# Variants of a nanobody modelled against an integration host factor-like helix-two-turn-helix domain

Target, an integration host factor-like helix-two-turn-helix domain-containing protein from an Actinomycetota bacterium: MQNLFFKIDDARLIRQKRAEIKRDLKKGILTVQELFNKGSDKGIDYRKLISNMKLYEIIISLPDFGKVRTEKLMKKLNINYCKRLRGLGKNQERKFFQYFNIGSQINDSK

Starting binder, a nanobody (VHH): QVQLVESGGGLVQAGGSLRLSCAASGSISKYYRLGWYRQAPGKQRELVAAIARGDILIYADSVKGRFTLSRDNAKNTVYLQMNSLKPEDTAVYYCNVQGGPSYWGQGTQVTVSS

Modelled complex:
Amino acid sequence: MQNLFFKIDDARLIRQKRAEIKRDLKKGILTVQELFNKGSDKGIDYRKLISNMKLYEIIISLPDFGKVRTEKLMKKLNINYCKRLRGLGKNQERKFFQYFNIGSQINDSK
Amino acid sequence: QVQLVESGGGLVQAGGSLRLSCAASGSISKYYRLGWYRQAPGKQRELVAAIARGDILIYADSVKGRFTLSRDNAKNTVYLQMNSLKPEDTAVYYCNVQGGPSYWGQGTQVTVSS
């Protein structure tokens, strides 16, 4: 019962949370740096939640990242538009984190 | 590649006021989020106040009603007016702007004595 309930509710919850993330990114209420630093919050593992999202859909959700700017960035990073976060290679992830200064802005600036 | 320089920090008595300024080397109007963070000794850096897209104001609960964030796009400057200061407001205050990538100033020390 509970396992079947998690399967159904997990899928709906996952879609709902991903939509909330994209909405909050678009408004600037959530930054991409904050998204990657959330960890587990209120029983939700945010790194697992976003791992199957396309990098493209995260970047294009940021303010002032339209189709052209997003595509130019992904070409610069050498990341295919269909690539999901869990599928990023080490170099791709490093370049993505470096571009957005993920890990350096919330952490010690010294 | 913007450079941010904070000023206006210092030592102030509890109940007093300070106004922090953040001067940017370029236009701040192209960034979709502008704000201030602070870091006290032994603590993680935390958001204090931000202006997000659509002029949505975000304040930490601990500073609501006491701190006011504003900006002057013509002067490329972001301000934080801090009133009714408390000893727990003691921290290094950092200016931050978001264009996707995040950019930081070097910080300005605020010390509130009891």

Residues are numbered sequentially along each chain as shown, not by an antibody scheme. Every structure and every binding outcome described here was computed, not measured.

## The site and the starting interface

The starting nanobody was modelled against a target surface with three parts: a stretch from Lys27 to Glu34, a loop around Pro63 and Asp64, and a C-terminal segment near Asn101 and Gln105.

In CDR1, binder Tyr32 packed on target Gly28 and Pro63. Binder Arg33 formed a salt bridge with target Glu34, packed on Thr31, and hydrogen-bonded through its side chain to the backbone of Gly28 and Ile29. In CDR2, binder Arg53 formed a salt bridge with target Asp64, packed on Lys27 and Pro63, and shared a backbone-to-backbone hydrogen bond with Lys27. Nearby, binder Ala52 packed on Gly28, while Ile56 and Ile58 packed on Ile29. In CDR3, binder Gln98 packed on Thr31, and the backbone of Ser102 hydrogen-bonded to Asn101. Framework Trp104 packed on Gln105.

## G100P

Binder Gly100, in CDR3, came only marginally near target Phe65 and Phe100. The swap replaced the most flexible residue with a rigid one.

Once G100P was introduced, the predicted interaction between binder and target persisted essentially unaltered, and the starting design remained the running best. Pro100 packed on target Asp64 in a shifted pose. One modest contact had perhaps replaced another.

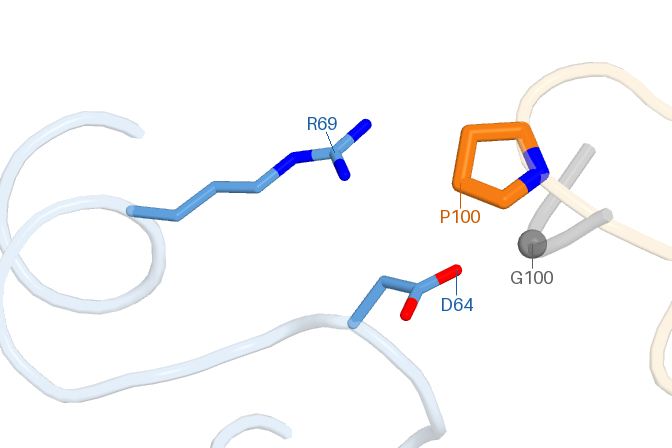
The G100P swap, with the old side chain in gray, the new one in orange, and target residues Asp64 and Arg69 in blue. Here and below, any dashes link polar atoms that lie close in one sampled model; some don't hold up in repeat predictions, and the text doesn't count them.

## G99I

Binder Gly99, also in CDR3, lay at the edge of contact with target Arg69. Isoleucine added a branched, greasy side chain.

The G99I variant, modelled in complex with the target, was seemingly no different as a binder, so the starting design was kept. Ile99 made only slight contact with Phe65 and Arg69. Elsewhere, binder Gln98 gained a hydrogen bond to Gln33, and Ser102 gained a backbone-to-backbone one with Phe100. Why these brought no predicted benefit is not clear from the contacts.

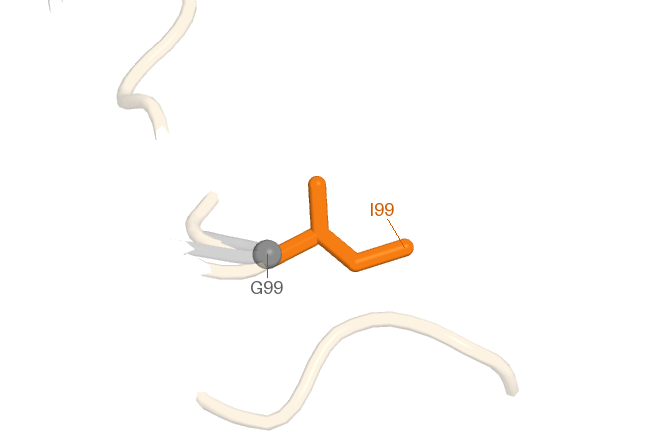
The G99I swap in close-up, with no target residue close enough to be drawn.

## R53L

Binder Arg53 held the CDR2 contacts described above: the salt bridge with target Asp64, the packing on Lys27 and Pro63, and the backbone pairing with Lys27. Leucine kept some bulk but carried no charge.

With R53L, the predicted hold of the binder on the target loosened greatly, and the starting design stayed in place. The model gave no trustworthy placement, so no new contacts can be read. Loss of the positive charge facing Asp64 is a likely contributor.

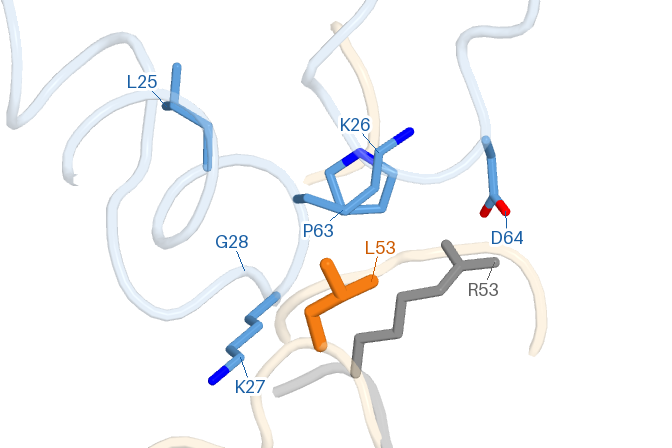
The R53L variant laid onto the earlier design's pose, with target residues Leu25, Lys26, Lys27, Gly28, Pro63 and Asp64.

## R53F

At the same position, with the same arginine contacts at stake, phenylalanine offered a large aromatic ring.

Once R53F was introduced, the predicted interaction weakened severely, and the running best was again unchanged. The binding pose could not be modelled reliably. An aromatic ring can pack, but it cannot replace a salt bridge with Asp64, which may be why added size did not help.

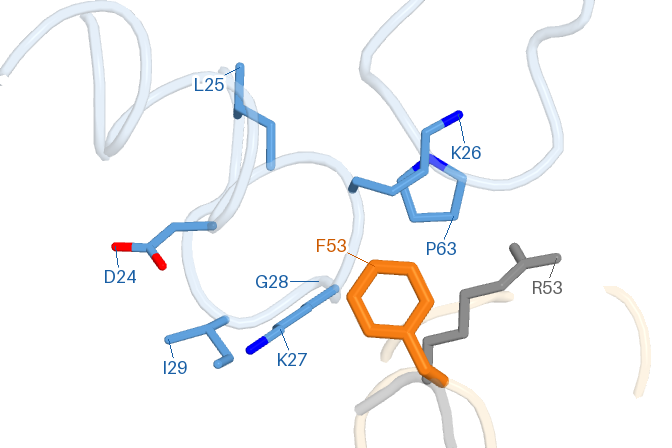
The R53F variant laid onto the earlier design's pose, with target residues Asp24, Leu25, Lys26, Lys27, Gly28, Ile29 and Pro63.

## Y32L + Y103W

Binder Tyr32 packed on target Gly28 and Pro63 from CDR1. Binder Tyr103, in CDR3, had no steady contact with the target. Here the first became leucine and the second tryptophan.

The Y32L + Y103W variant, modelled in complex with the target, was seemingly a far weaker binder, and the starting design was retained. No dependable pose emerged for either new residue. Losing the aromatic ring beside Pro63 may have mattered, but the pair does not separate the two effects.

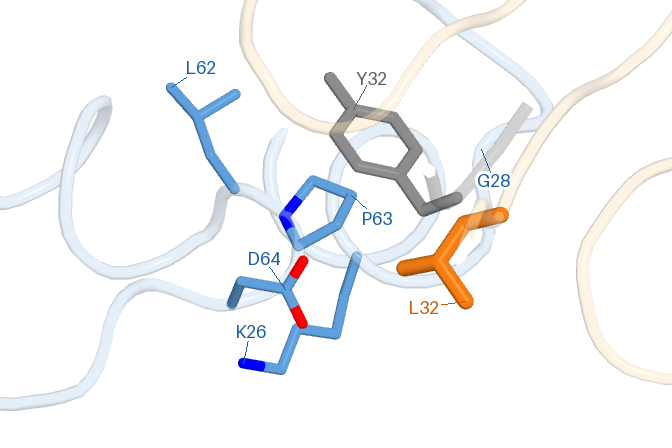
The Y32L swap in close-up, with target residues Lys26, Gly28, Leu62, Pro63 and Asp64.

## R53Y

This swap returned to binder Arg53, with its salt bridge to target Asp64 and its contacts with Lys27 and Pro63. Tyrosine combined an aromatic ring with a polar hydroxyl.

With R53Y, the hold of the binder on the target was predicted to loosen greatly, leaving the starting design as the running best. Once more the modelled placement was too uncertain to interpret. Tyrosine is polar but normally uncharged, so it too would leave Asp64 without its partner.

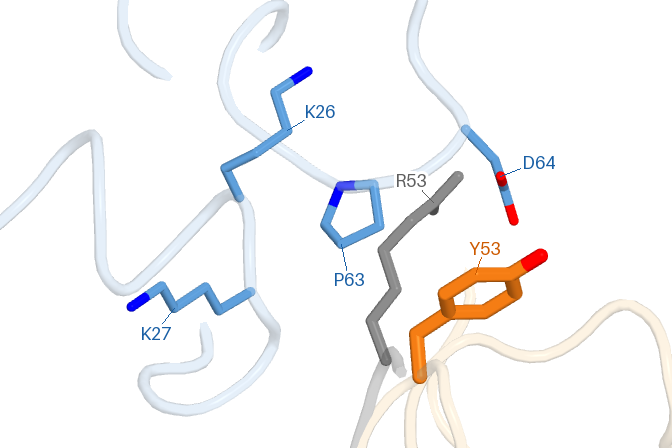
The R53Y variant laid onto the earlier design's pose, with target residues Lys26, Lys27, Pro63 and Asp64.

## P101M

Binder Pro101, in CDR3, sat at the fringe of target Tyr99, Phe100 and Asn101. Methionine was longer and more flexible.

Once P101M was introduced, the predicted interaction persisted with no real change, and the starting design was not replaced. Met101 kept only a slight contact with Tyr99, while the side chain of binder Arg53 gained a hydrogen bond to the backbone of Lys26. That gain may have offset the thinner contact at position 101.

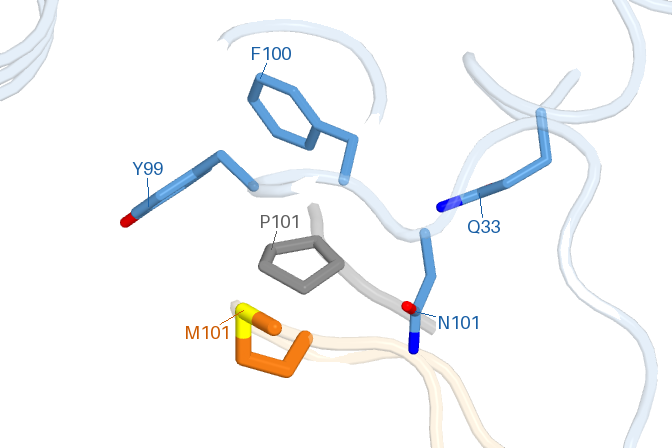
The P101M swap in close-up, with target residues Gln33, Tyr99, Phe100 and Asn101.

## R53P + G100Q

Two positions changed together: binder Arg53, with its Asp64 salt bridge and Lys27 contacts, became proline, and Gly100, marginally near target Phe65 and Phe100, became glutamine.

The R53P + G100Q variant, modelled in complex with the target, was seemingly a far weaker binder, so the starting design held its place. Neither new residue had a pose worth interpreting. Loss of the arginine's charge is a plausible cause, given the single swaps at position 53, but any share due to G100Q is unknown.

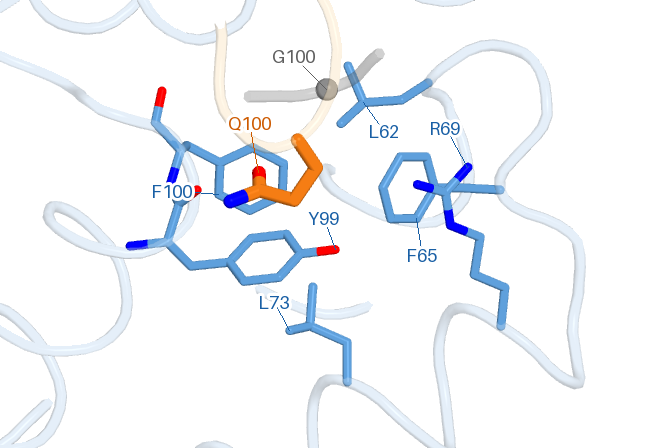
The G100Q swap, with the variant laid onto the earlier design's pose and target residues Leu62, Phe65, Arg69, Leu73, Tyr99 and Phe100.

## G99N

Binder Gly99, at the edge of contact with target Arg69, was this time changed to asparagine, which is small and polar.

With G99N, the predicted hold of the binder on the target tightened greatly, and this variant became the running best. Asn99 itself made only slight contact with Phe65 and Arg69. The clearer gains lay elsewhere, where framework residues Arg45 and Tyr94 of the binder now packed on target Ile106. This extra packing may account for part of the effect, but the contacts do not show how position 99 brought it about.

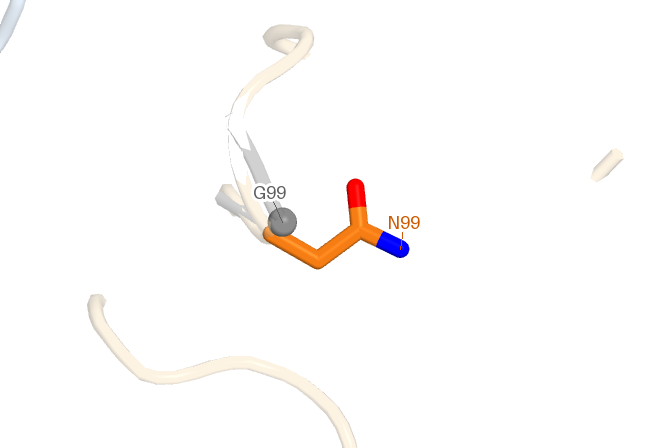
The G99N swap in close-up, with no target residue close enough to be drawn.

## R53D

In the new running best, binder Arg53 still formed its salt bridge with target Asp64, packed on Lys27, and shared the backbone hydrogen bond with it. Aspartate reversed the charge.

Once R53D was introduced, the predicted interaction weakened plainly, and the G99N design was kept. Asp53 only grazed Lys27, and binder Pro101 lost its packing on Phe100. A negative side chain would be expected to repel Asp64 rather than pair with it.

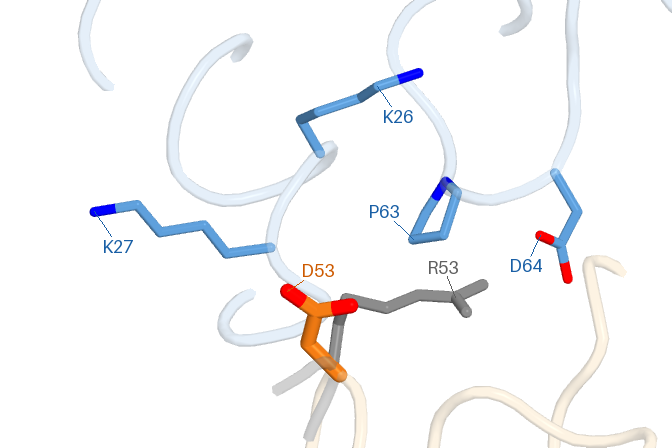
The R53D swap in close-up, with target residues Lys26, Lys27, Pro63 and Asp64.

## Y32R + I56L

Binder Tyr32 packed on target Gly28 and Pro63, and binder Ile56, in CDR2, on Lys27 and Ile29. The first became arginine; the second became leucine, a greasy residue of the same size.

The Y32R + I56L variant, modelled in complex with the target, was seemingly a much weaker binder, and the G99N design remained the running best. No reliable pose was available. Replacing an aromatic ring with a charged chain is the larger chemical change, but the two effects were not isolated.

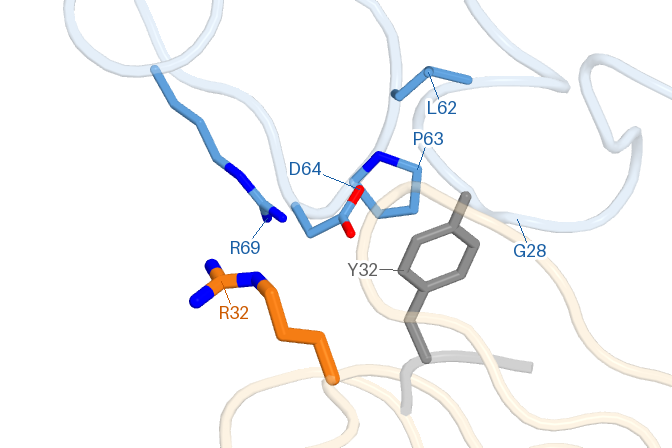
The Y32R swap in close-up, with target residues Gly28, Leu62, Pro63, Asp64 and Arg69.

## P101L

In the running best, binder Pro101 packed on target Tyr99 and Phe100. Leucine was also greasy, but more flexible.

With P101L, the hold of the binder on the target was predicted to loosen clearly, and the G99N design stood. Leu101 kept both aromatic neighbors, and Arg53 gained packing on Pro63. However, Arg53 lost its salt bridge with Asp64, Arg45 its packing on Ile106, and the backbone of Gly100 its hydrogen bond to Gln33. These losses away from the swapped residue probably outweighed the gain.

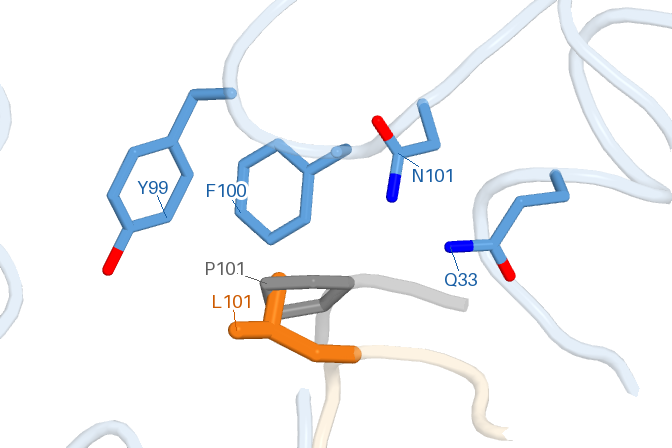
The P101L swap in close-up, with target residues Gln33, Tyr99, Phe100 and Asn101.

## S102G

Binder Ser102, in CDR3, packed on target Gln33, shared a backbone-to-backbone hydrogen bond with Phe100, and used its backbone to hydrogen-bond to Asn101. Glycine removed the side chain.

Once S102G was introduced, the predicted interaction stayed about the same, and the running best did not change. Gly102 retained only the hydrogen bond to Asn101. The serine hydroxyl therefore seems dispensable, although the contacts do not explain why the other losses cost so little.

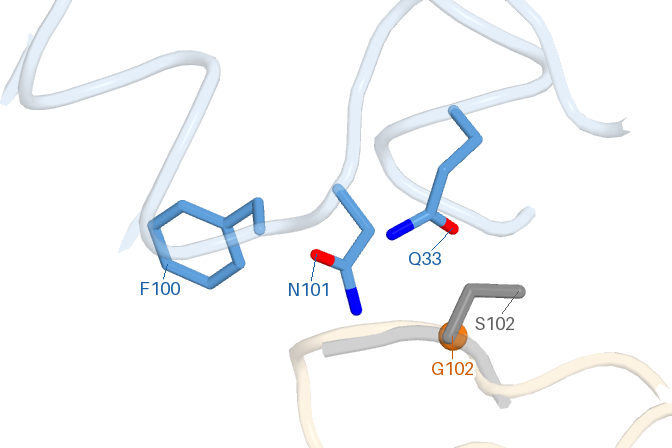
The S102G swap in close-up, with target residues Gln33, Phe100 and Asn101.

## I58L + S102A

Binder Ile58, in CDR2, packed on target Ile29, and Ser102 had the three contacts just described. Leucine and alanine took their places.

The I58L + S102A variant, modelled in complex with the target, was seemingly a stronger binder by a clear margin, and it became the running best. Leu58 still packed on Ile29, and Ala102 kept all three of the serine's contacts. With the listed contacts unchanged, they do not explain the gain, nor can it be assigned to either swap.

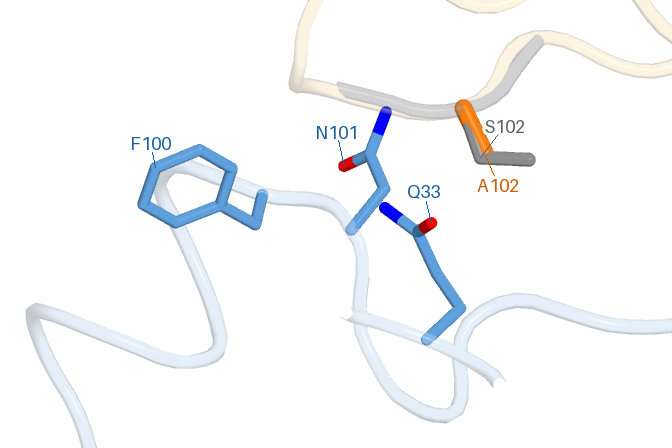
The S102A swap in close-up, with target residues Gln33, Phe100 and Asn101.

## Q98N

Binder Gln98, in CDR3, packed on target Thr31. Asparagine kept the amide group on a shorter side chain.

With Q98N, the predicted hold of the binder on the target tightened clearly, and this variant became the running best. Asn98 still packed on Thr31 and added a hydrogen bond to Gln33. That added polar contact is a reasonable, though unproven, explanation.

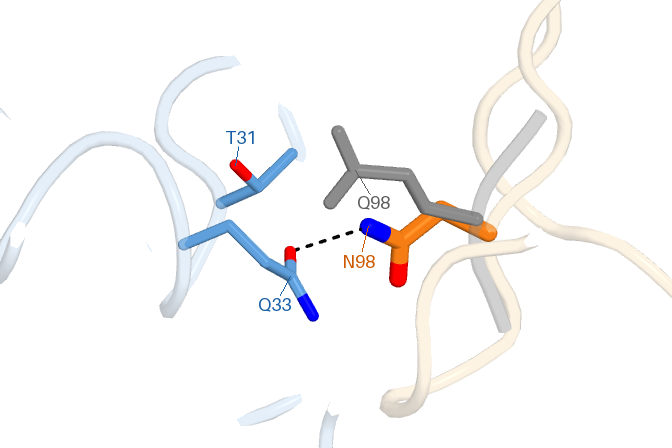
The Q98N swap in close-up, with target residues Thr31 and Gln33.

## Y32W

Binder Tyr32 still packed on target Gly28 and Pro63. Tryptophan was larger but also aromatic.

Once Y32W was introduced, the predicted interaction was essentially unaltered, and the Q98N design remained the running best. Trp32 packed on the same two residues, while Arg53 lost its packing on Lys27. Preserving an aromatic surface against Pro63 may explain why the swap was tolerated.

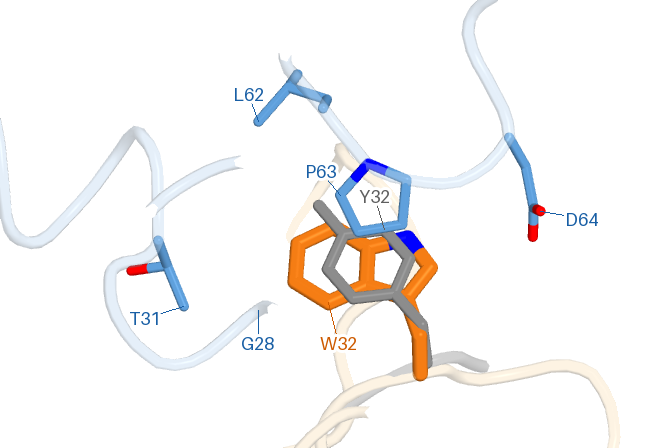
The Y32W swap in close-up, with target residues Gly28, Thr31, Leu62, Pro63 and Asp64.

## The final design

The best design overall carried G99N + I58L + S102A + Q98N and was predicted to bind far more strongly than the starting nanobody, with a confidently modelled interface. Whether it binds in reality is unknown.

Final binder: QVQLVESGGGLVQAGGSLRLSCAASGSISKYYRLGWYRQAPGKQRELVAAIARGDILLYADSVKGRFTLSRDNAKNTVYLQMNSLKPEDTAVYYCNVNNGPAYWGQGTQVTVSS

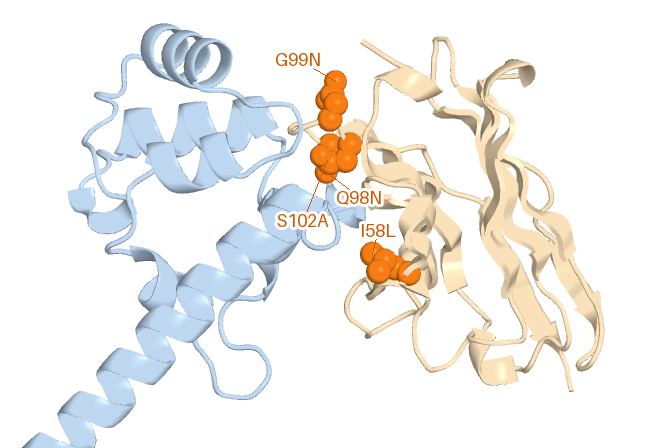
The whole final complex, with the target in pale blue, the binder in pale orange, and the side chains that differ from the start shown as orange spheres.

## What this target wants from a binder

The predictions favor arginine at binder position 53, where its positive charge meets target Asp64 beside Lys27 and Pro63. Leucine, phenylalanine, tyrosine and aspartate were each predicted to be worse there, and proline failed in a pair. Arg33, which engages Glu34 and the backbone of Gly28 and Ile29, was never varied, but its contacts argue for keeping it.

Position 32 appears to need an aromatic side chain against Gly28 and Pro63. Tryptophan matched tyrosine, while leucine and arginine appeared only in failed pairs, so the case against them is less certain. Greasy side chains at positions 56 and 58 suit Ile29. Leucine at 58 came with a gain shared with S102A, whereas leucine at 56 was tested only alongside Y32R and remains unresolved.

In CDR3, the predictions favor asparagine at 98, near Thr31 and Gln33, and at 99, where isoleucine brought no benefit. A hydrogen bond to Gln33 is not sufficient by itself, since one also appeared with G99I. Position 100 tolerated proline, while glutamine was never tested alone. Proline is the safer choice at 101, beside Tyr99 and Phe100: methionine was neutral in the starting design, but leucine was worse in a later one. Position 102 accepts small residues, with its backbone bonding to Asn101.

Above all, the predictions advise against giving up the positive charge opposite Asp64. They also suggest checking contacts far from any swap, because framework packing on Ile106 appeared with one CDR3 change and was partly lost with another.